The target is a DUF3303 domain-containing protein, possibly a single domain of it. The site is mostly a face of β-strands, with hydrophobic side chains at its center and charged ones around the rim.

Target sequence: MMEILINEYDWKAPKKVRRLTEIIKKLKGSGWEKFGHNGTIVFFKDITEERARIELKGLGINEVKAEVWEEELYYNNIF

The binder is an antibody Fv, with its heavy-chain (HC) and light-chain (LC) domains each numbered sequentially.

Starting Fv: VH: QVQLVESGGGVVQPGGSLRLSCAASGFTFSSHAMHWVRQVPGKGLEWVAIIISNGGRKYYADSVQGRFTISRDNSKKTLFLRMNSLRAEDTAVYYCAKINVETEAFDYWGQGTLVTVSS VL: DIQMTQSPSTLSASVGDRVTITCRASQGIDDELAWYQQKPGKAPKLLIYKASNLESGVPSRFSGSGSGTEFTLTITSLQPEDFATYYCQQSDDGITFGQGTKVEIK

Structure prediction before any mutation:
């Protein structure tokens, strides 16, 4: 499972806002599922890391990374 | 055919705990984010939580943050919601649901399981 | 948090009527809006996705329109099976439902 994490706060400049809109459309059009929460956008897709790099290159997207997400980052809460 | 079946609802006292389950079939469970959505009987819908397909990221509504834990077991095609520190306002029918990537909307819902938090 | 406000909360109508339900978002959500129908004791059923697209198997008397902050669901000729509660839902940032609109027989 590959994830792309976008902090919208980092994209507030006018030119960056237009580019972020374009990236969002491209990722959705390529079958990435989107979820936004409190100014953070996550995209996820069940593909390999190599396939994700090929897709991002083919879409002309180089401002973000696809990464494997590890669950341990969530255990600083209740469990 | 896609099926989502919730279980584990019941009556519990305030401050108590409960664990809900959702058995999934008819789709590739491991490829989809899963959600819990609740509804107070006779009232509107409230989104509760999401877990992404690999179980990595979890997000919660503010009303349940810190009290509820969403989890999944992809090998058993099962979604869970552990509810701690339950309050009267958590009384609701709890649905598991999934979003269709193409429509970006909840295309399948379970039948729901009732949780009643009552003294 | 994006708030979704439906209007009206309750609507009385007769079979054959044209009904319109509105949904307003507290901020722009582009077309990330869905409409659901719910009958008592049942889970919600998807009607419209991406503001204006009719879900498969949903009668053509249902339609959706709008973008940004204001959206409408229209039923052009109300049928007996359409007496239900209708919810809008945004998915732009988090997931938020409107409070619902109950369509009742006049």
């Amino acid at each position: 499972m590959m994830e792309i994490l976008i902090n919208e706060y980092d994209w507030k400049a006018p030119k960056k806002v237009r580019r972020l809109t374009e990236i969002i459309k491209k990722l959705k059009g390529s079958g990435w599922e989107k979820f936004g929460h409190n100014g953070t956008i996550v995209f996820f897709k069940d593909i390999t890391e190599e396939r994700a790099r090929i897709e991002l290159k083919g879409l002309g997207i180089n401002e973000v990374k696809a990464e494997v997400w590890e669950e341990e980052l969530y255990y600083n809460n209740i469990f | 055919q896609v099926q989502l079946v919730e279980s584990g609802g019941g009556v519990v006292q305030p401050g108590g705990s409960l664990r809900l389950s959702c058995a999934a079939s008819g789709f590739t469970f491991s490829s989809h984010a899963m959600h819990w959505v609740r509804q107070v009987p006779g009232k509107g819908l409230e989104w509760v939580a999401i877990i992404i397909s690999n179980g990595g990221r979890k997000y919660y509504a503010d009303s349940v943050q810190g009290r509820f834990t969403i989890s999944r077991d992809n090998s058993k095609k099962t979604l869970f919601l552990r509810m701690n520190s339950l309050r009267a306002e958590d009384t609701a029918v709890y649905y598991c649901a999934k979003i269709n990537v193409e429509t970006e909307a909840f295309d399948y819902w379970g039948q729901g399981t009732l949780v009643t938090v009552s003294s | 948090d994006i708030q979704m406000t439906q209007s009206p909360s309750t609507l009385s109508a007769s079979v054959g009527d044209r009904v319109t339900i509105t949904c307003r978002a507290s901020q722009g959500i582009d077309d990330e809006l869905a409409w659901y129908q719910q009958k008592p004791g049942k889970a919600p059923k998807l009607l419209i996705y991406k503001a204006s697209n009719l879900e498969s198997g949903v009668p053509s008397r249902f339609s959706g329109s709008g973008s940004g902050t204001e959206f409408t669901l229209t039923i052009t000729s109300l049928q007996p099976e359409d007496f239900a509660t209708y919810y809008c839902q945004q998915s732009d940032d988090g997931i938020t439902f409107g409070q619902g609109t109950k369509v009742e027989i006049k």

All structures and effects on binding described here are computed estimates that no experiment has tested.

At the outset, HC His35, Trp47, Ile50 and Tyr59 and LC Ile95 surround target Phe35, while HC Ala33 and Ile52 rest on target Phe44. Salt bridges reach target Glu3, Lys28 and Lys34. This Fv is the current lead, and each mutant is built from and compared with the lead of the moment.

The first mutant combines HC Ser31 to Gly, HC Val101 to Asn and LC Ser91 to Arg. Ser31 in CDR-H1 hydrogen-bonds to target Asp46, Val101 in CDR-H3 lies against target Gly31 and Glu33, and Ser91 in CDR-L3 grazes target Lys34. The mutant is predicted to destabilize the complex, and it has no reliable docked structure. Losing a hydroxyl, making a packing residue polar or placing arginine near lysine could each contribute.

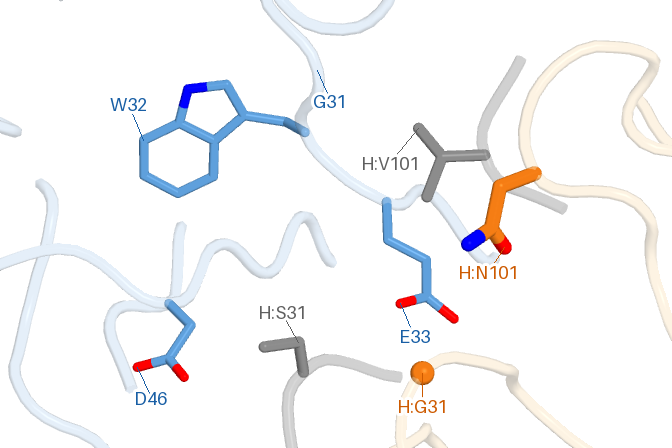
HC Val101 to Asn and Ser31 to Gly near target Gly31, Trp32, Glu33 and Asp46, with old side chains gray, new ones orange and target residues blue. In every panel, a dashed line is a polar contact in that particular model; only those that persist from model to model count as bonds in the text.

Next come HC Ser30 to Asp, Ser31 to Met and Val101 to Pro. Ser30 only brushes target Met1, while the other two hold the contacts just described. This combination underperforms in silico, and its placement is uncertain. Methionine cannot replace the serine hydroxyl and proline may constrain CDR-H3, but their effects cannot be separated.

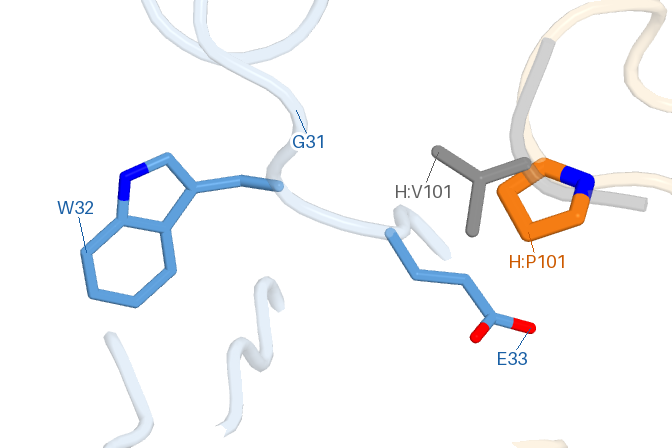
HC Val101 to Pro beside target Gly31, Trp32 and Glu33.

HC Gly56 to Asn adds a side chain in CDR-H2, where glycine scarcely reaches target Trp69. The mutant is far superior by the score and becomes the current lead. Asn56 packs against Trp69, and HC Ser31 gains packing on target Asp46. In this background, the amide probably helps by covering an aromatic surface that glycine leaves open.

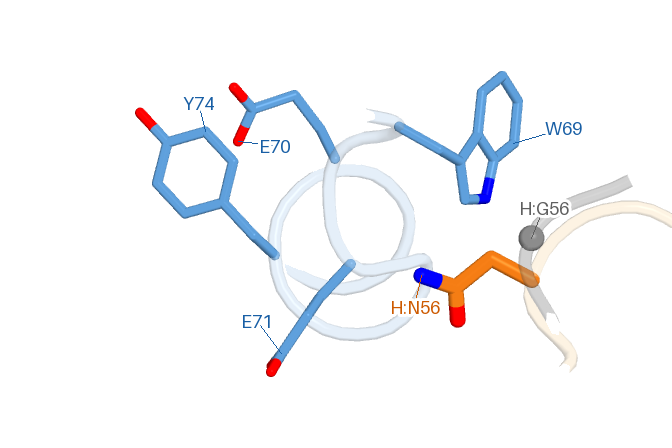
HC Gly56 to Asn with target Trp69, Glu70, Glu71 and Tyr74.

HC Val101 to Ile adds one carbon to the side chain lying on target Gly31 and Glu33. The result is expected to be a much weaker binder. Isoleucine touches the same residues, so the contacts do not explain the drop. The space may simply be too tight for anything larger.

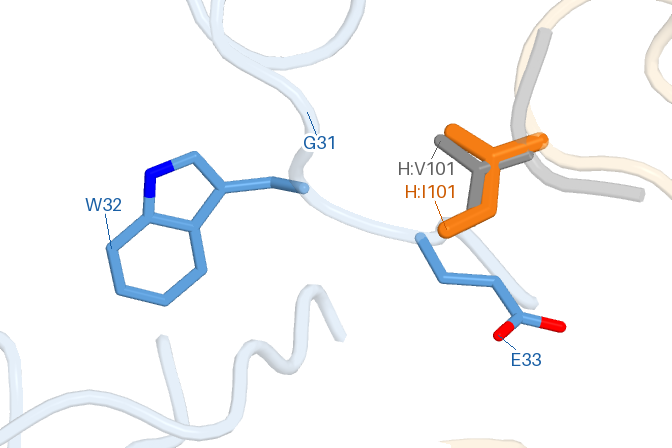
HC Val101 to Ile against target Gly31, Trp32 and Glu33.

Another mutant joins HC Val101 to Ile with HC Ser31 to Lys and LC Ile95 to Val. Besides the Val101 contacts, this affects the serine bonded to target Asp46 and the CDR-L3 isoleucine on target Phe35. It underperforms badly in silico and cannot be positioned with confidence. Ile101 is costly even alone, so little can be learned about the other two mutations.

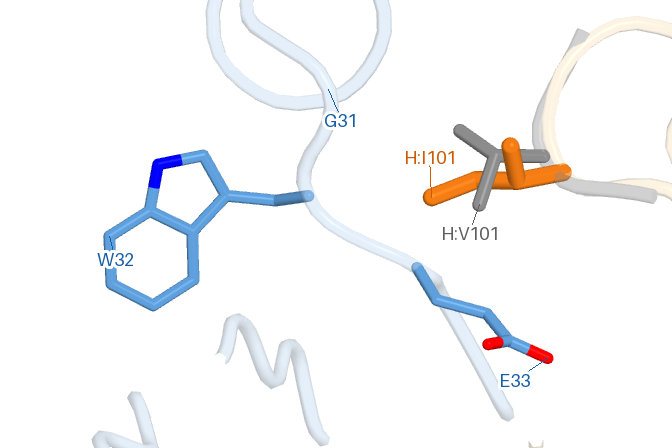
HC Val101 to Ile, shown with target Gly31, Trp32 and Glu33.

In CDR-H2, HC Asn54 to Asp is paired with Asn56 to Gly. Asn54 has no consistent contact in the current lead, whereas Asn56 packs on target Trp69. The pair is predicted to destabilize the complex severely, leaving no dependable binding mode. It gives up the recently gained packing and adds negative charge near an acidic part of the target, and either may matter.

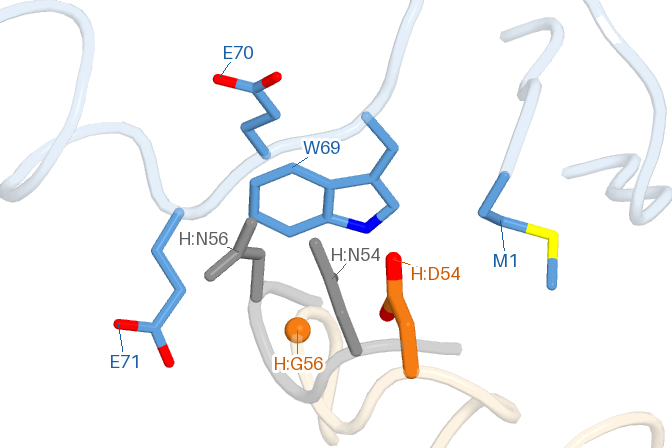
HC Asn54 to Asp and Asn56 to Gly near target Met1, Trp69, Glu70 and Glu71.

HC Gly55 to Glu in CDR-H2 and Glu102 to Ala in CDR-H3 alter two residues that make no steady contact with the target. This mutant outperforms the current lead in silico, and both mutations are carried forward. Neither new residue forms a lasting contact, and HC His35 loses its packing on target Phe35. The contacts leave the gain unexplained, though loop shape or charge distribution might be involved.

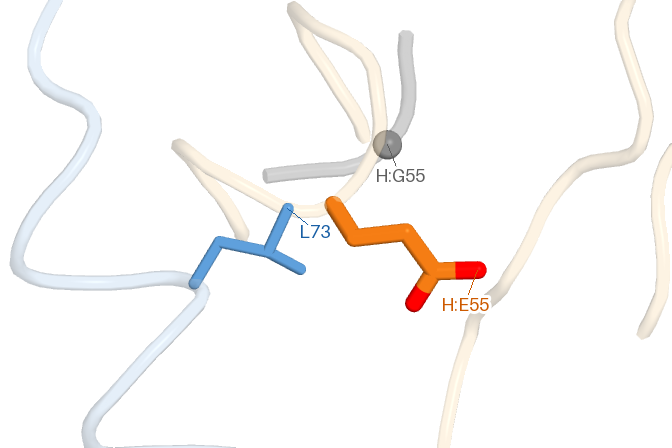
HC Gly55 to Glu near target Leu73.

The next mutant carries HC Asn56 to Gly, HC Lys58 to Arg and LC Asp92 to Lys. Asn56 now hydrogen-bonds to the backbone of target Trp69, Lys58 has no persistent partner, and Asp92 in CDR-L3 makes a backbone hydrogen bond to target Lys34. The trio is predicted to stabilize the complex and becomes the current lead. Gly56 skims target Trp69 and Glu71, and Arg58 just reaches Glu71. Lys92 keeps the backbone bond, and LC Ser91 adds another to Lys34. Reversing a negative charge near target Glu8 may help, although no mutation is isolated. Asn56 is evidently dispensable in this setting.

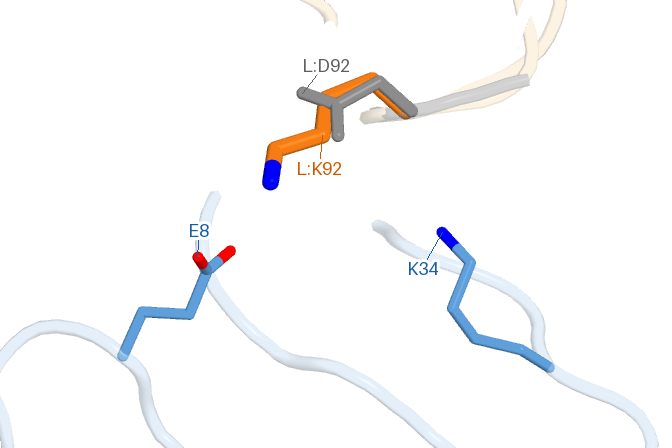
LC Asp92 to Lys with target Glu8 and Lys34.

HC Ala33 to Val and Ile50 to Val reshape the hydrophobic center, where Ala33 meets target Phe44 and Ile50 meets target Phe35. By the score, this mutant is far inferior. Both contacts persist, and Val33 also touches target Glu33. Enlarging one side chain while trimming the other may spoil a close fit around the rings.

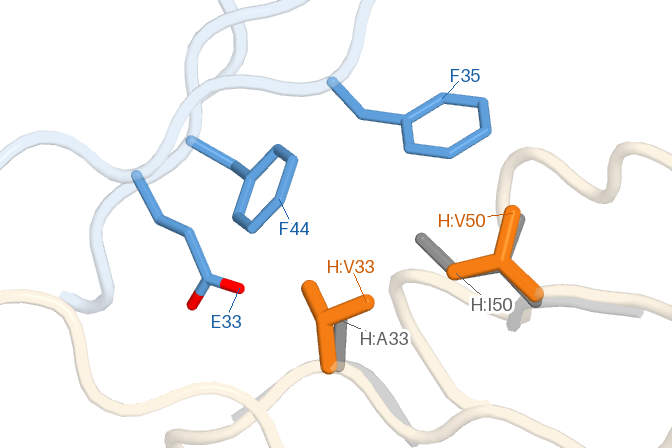
HC Ala33 to Val and Ile50 to Val facing target Glu33, Phe35 and Phe44.

HC Ser31 to Arg and Ile50 to Trp put larger residues against target Asp46 and Phe35, respectively. A much weaker binder is expected. Yet Arg31 forms a salt bridge with Asp46, and Trp50 spreads over target Phe35, Val42 and Phe44. Nearby contacts shift, with HC Ile52 leaving Val42 and HC Arg57 losing its packing on target Glu3. The added bulk may displace neighbors at a cost the new contacts cannot repay.

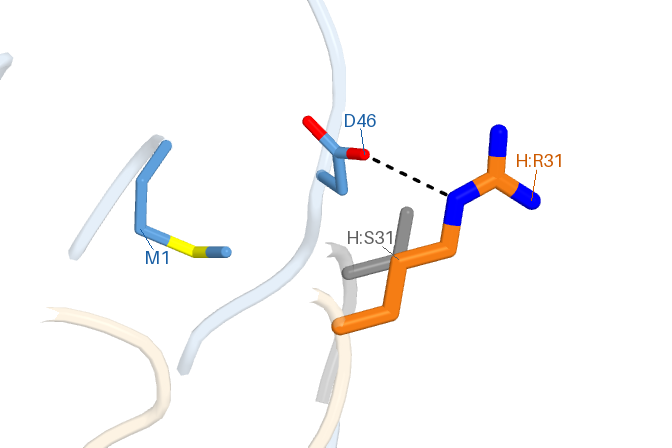
HC Ser31 to Arg with target Met1 and Asp46.

HC Ile52 to Arg replaces a residue packed on target Val42 and Phe44, and the accompanying Gly56 to Ile replaces one only skimming target Trp69 and Glu71. The mutant is predicted to be strongly destabilizing, with no trustworthy docked arrangement. Burying a charge on a hydrophobic patch is a plausible cause, though a branched residue at 56 could also strain the loop.

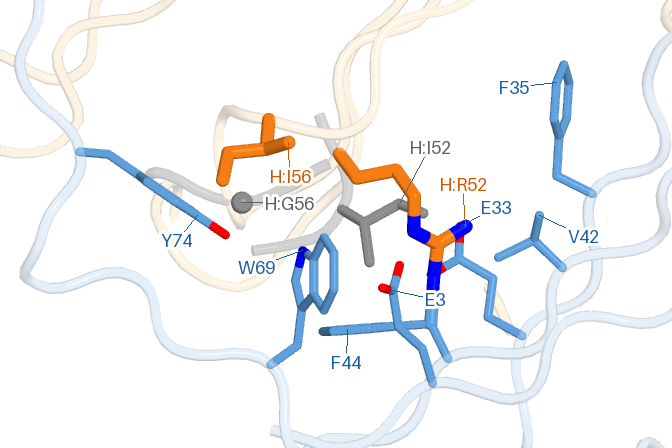
HC Ile52 to Arg and Gly56 to Ile among target Glu3, Glu33, Phe35, Val42, Phe44, Trp69 and Tyr74.

LC Gly94 to Ala adds a methyl group where CDR-L3 pairs backbone to backbone with target Gly36. The score is essentially unchanged, and the current lead stays. The hydrogen bond survives, presumably because it needs no particular side chain. HC Ile52 and Arg57 gain contacts with target Glu3, while LC Ser91 loses its bond to target Lys34.

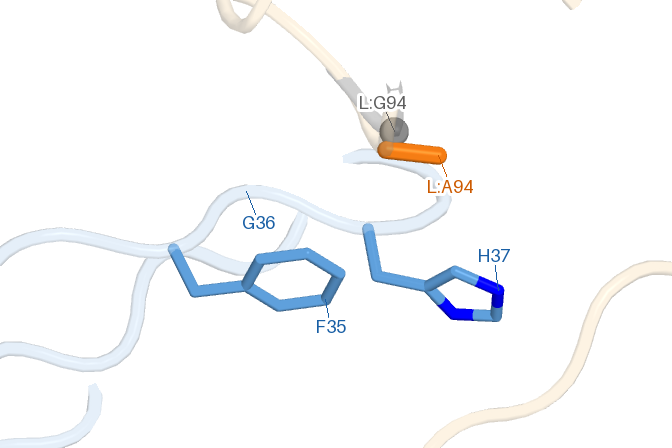
LC Gly94 to Ala beside target Phe35, Gly36 and His37.

HC Arg58 to Met removes a charge that lies just within reach of target Glu71. The mutant performs about equally in silico and is not adopted. Methionine makes no regular contact, suggesting that this peripheral position contributes little.

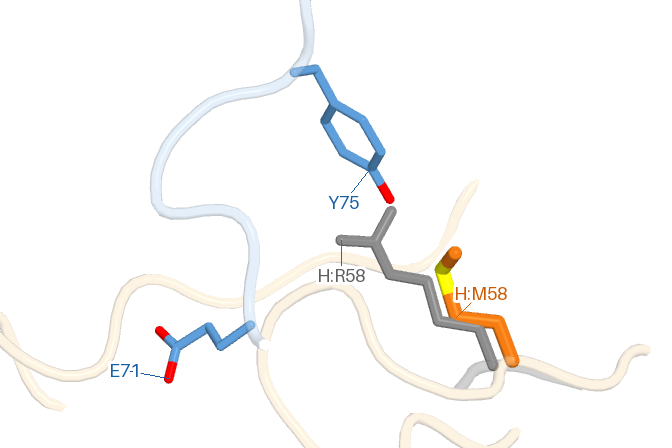
HC Arg58 to Met near target Glu71 and Tyr75.

LC Gly94 to Leu places a larger hydrophobic group at the backbone pairing with target Gly36. Predicted binding is about the same, so glycine remains. Leucine keeps the bond and packs on target Phe35 and His37. LC Lys92 gains a salt bridge to target Glu8 but loses its bond to target Lys34, and LC Glu32 loses its bridge to target Lys28. These and other shifts appear to cancel.

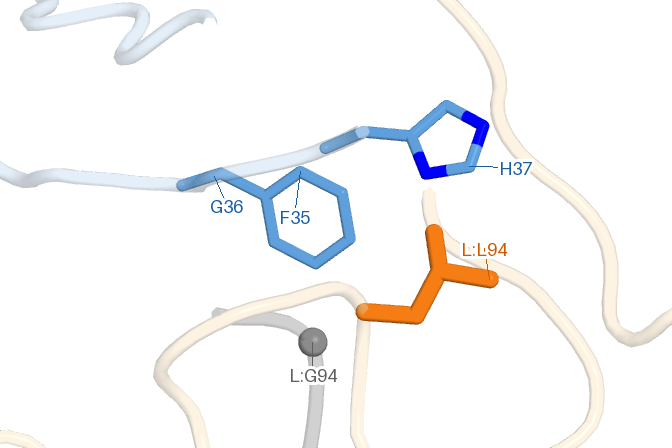
LC Gly94 to Leu against target Phe35, Gly36 and His37.

HC Ser31 to Phe, Glu55 to Val and Tyr59 to Met are introduced together. Ser31 bonds to target Asp46, Glu55 now grazes target Trp69 and Glu71, and Tyr59 covers target Phe35, His37 and Val42. The mutant falls far below the current lead by the score. Phe31 touches Asp46 without a hydrogen bond, Val55 packs on Glu71, and Met59 keeps the tyrosine's partners. The missing hydroxyl at 31 or ring at 59 could be responsible, as could weakened contacts of HC Val101 and LC Asp93.

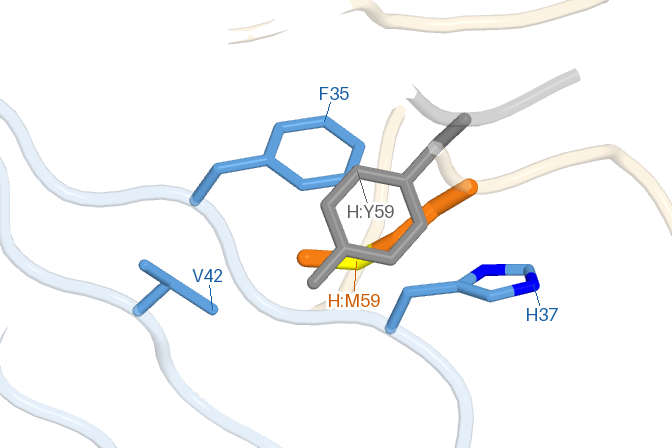
HC Tyr59 to Met over target Phe35, His37 and Val42.

HC Ser31 to Thr is combined with Arg57 to Phe. Ser31 holds target Asp46, while Arg57 in CDR-H2 lies across target Glu3, Leu5, Val42 and Trp69 and forms a salt bridge with Glu3. This is expected to be a far weaker binder, and its docking is unresolved. Threonine retains a hydroxyl but phenylalanine cannot make the salt bridge, so position 57 is the likelier, though unproven, cause.

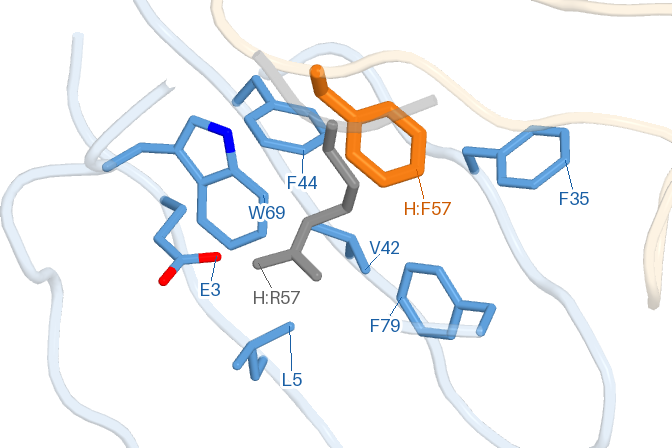
HC Arg57 to Phe amid target Glu3, Leu5, Phe35, Val42, Phe44, Trp69 and Phe79.

HC Arg57 to Leu changes that same arginine alone, offering an aliphatic side chain to its partners. The mutant underperforms in silico. Leucine still packs on target Glu3, Leu5, Val42 and Trp69, but the salt bridge is gone, and a new hydrogen bond from HC Ser53 to Glu3 does not rescue it. Arginine probably suits this spot because it supplies both a greasy stem and a charged tip.

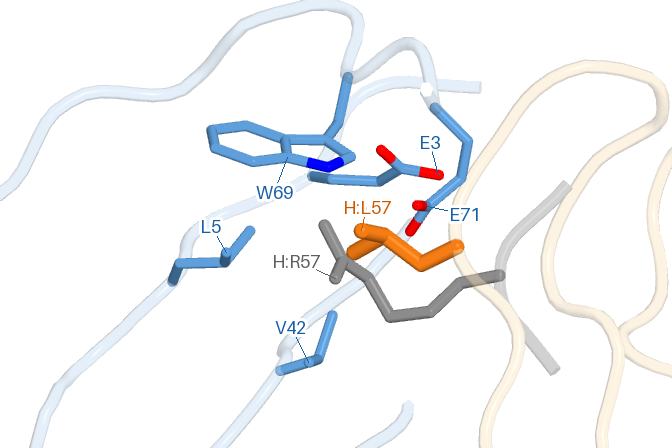
HC Arg57 to Leu with target Glu3, Leu5, Val42, Trp69 and Glu71.

The best design overall is the lead carrying HC Gly55 to Glu, Lys58 to Arg and Glu102 to Ala, plus LC Asp92 to Lys, with HC position 56 back to glycine. It is far superior to the starting Fv by the score, and its interface is modeled with confidence.

Final Fv: VH: QVQLVESGGGVVQPGGSLRLSCAASGFTFSSHAMHWVRQVPGKGLEWVAIIISNEGRRYYADSVQGRFTISRDNSKKTLFLRMNSLRAEDTAVYYCAKINVATEAFDYWGQGTLVTVSS VL: DIQMTQSPSTLSASVGDRVTITCRASQGIDDELAWYQQKPGKAPKLLIYKASNLESGVPSRFSGSGSGTEFTLTITSLQPEDFATYYCQQSKDGITFGQGTKVEIK

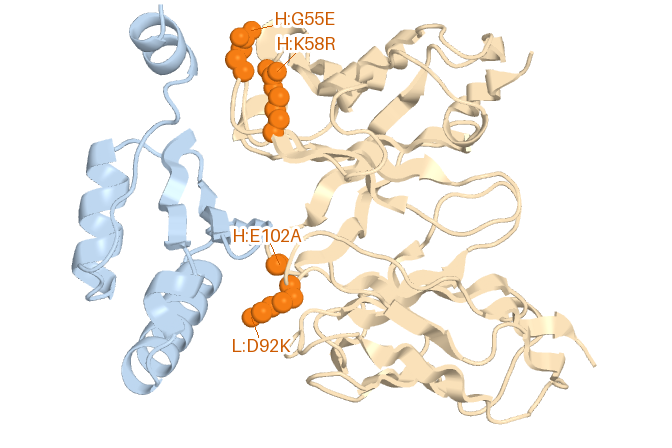
The final complex, with the target pale blue, the binder pale orange and side chains that differ from the start as orange spheres.

For this target, the predictions favor a closely fitted hydrophobic center. HC Ala33, His35, Trp47, Ile50, Ile52 and Tyr59 and LC Ile95 cover target Phe35, Val42 and Phe44. At the rim, the predictions favor arginine at HC 57 for target Glu3, valine at HC 101, and a small hydrogen-bonding serine at HC 31 for target Asp46, although that serine is never changed alone. Acidic HC Glu104 and LC Glu32 meet the target's Lys28 and Lys34 patch. CDR-L3 binds largely through backbone hydrogen bonds and accepts glycine, alanine or leucine at LC 94.

The models argue against enlarging HC Val101, removing the charge of HC Arg57, and combinations that resize or add charge to the central residues. The retained mutations lie at the periphery, and extra contacts alone do not ensure stronger predicted binding.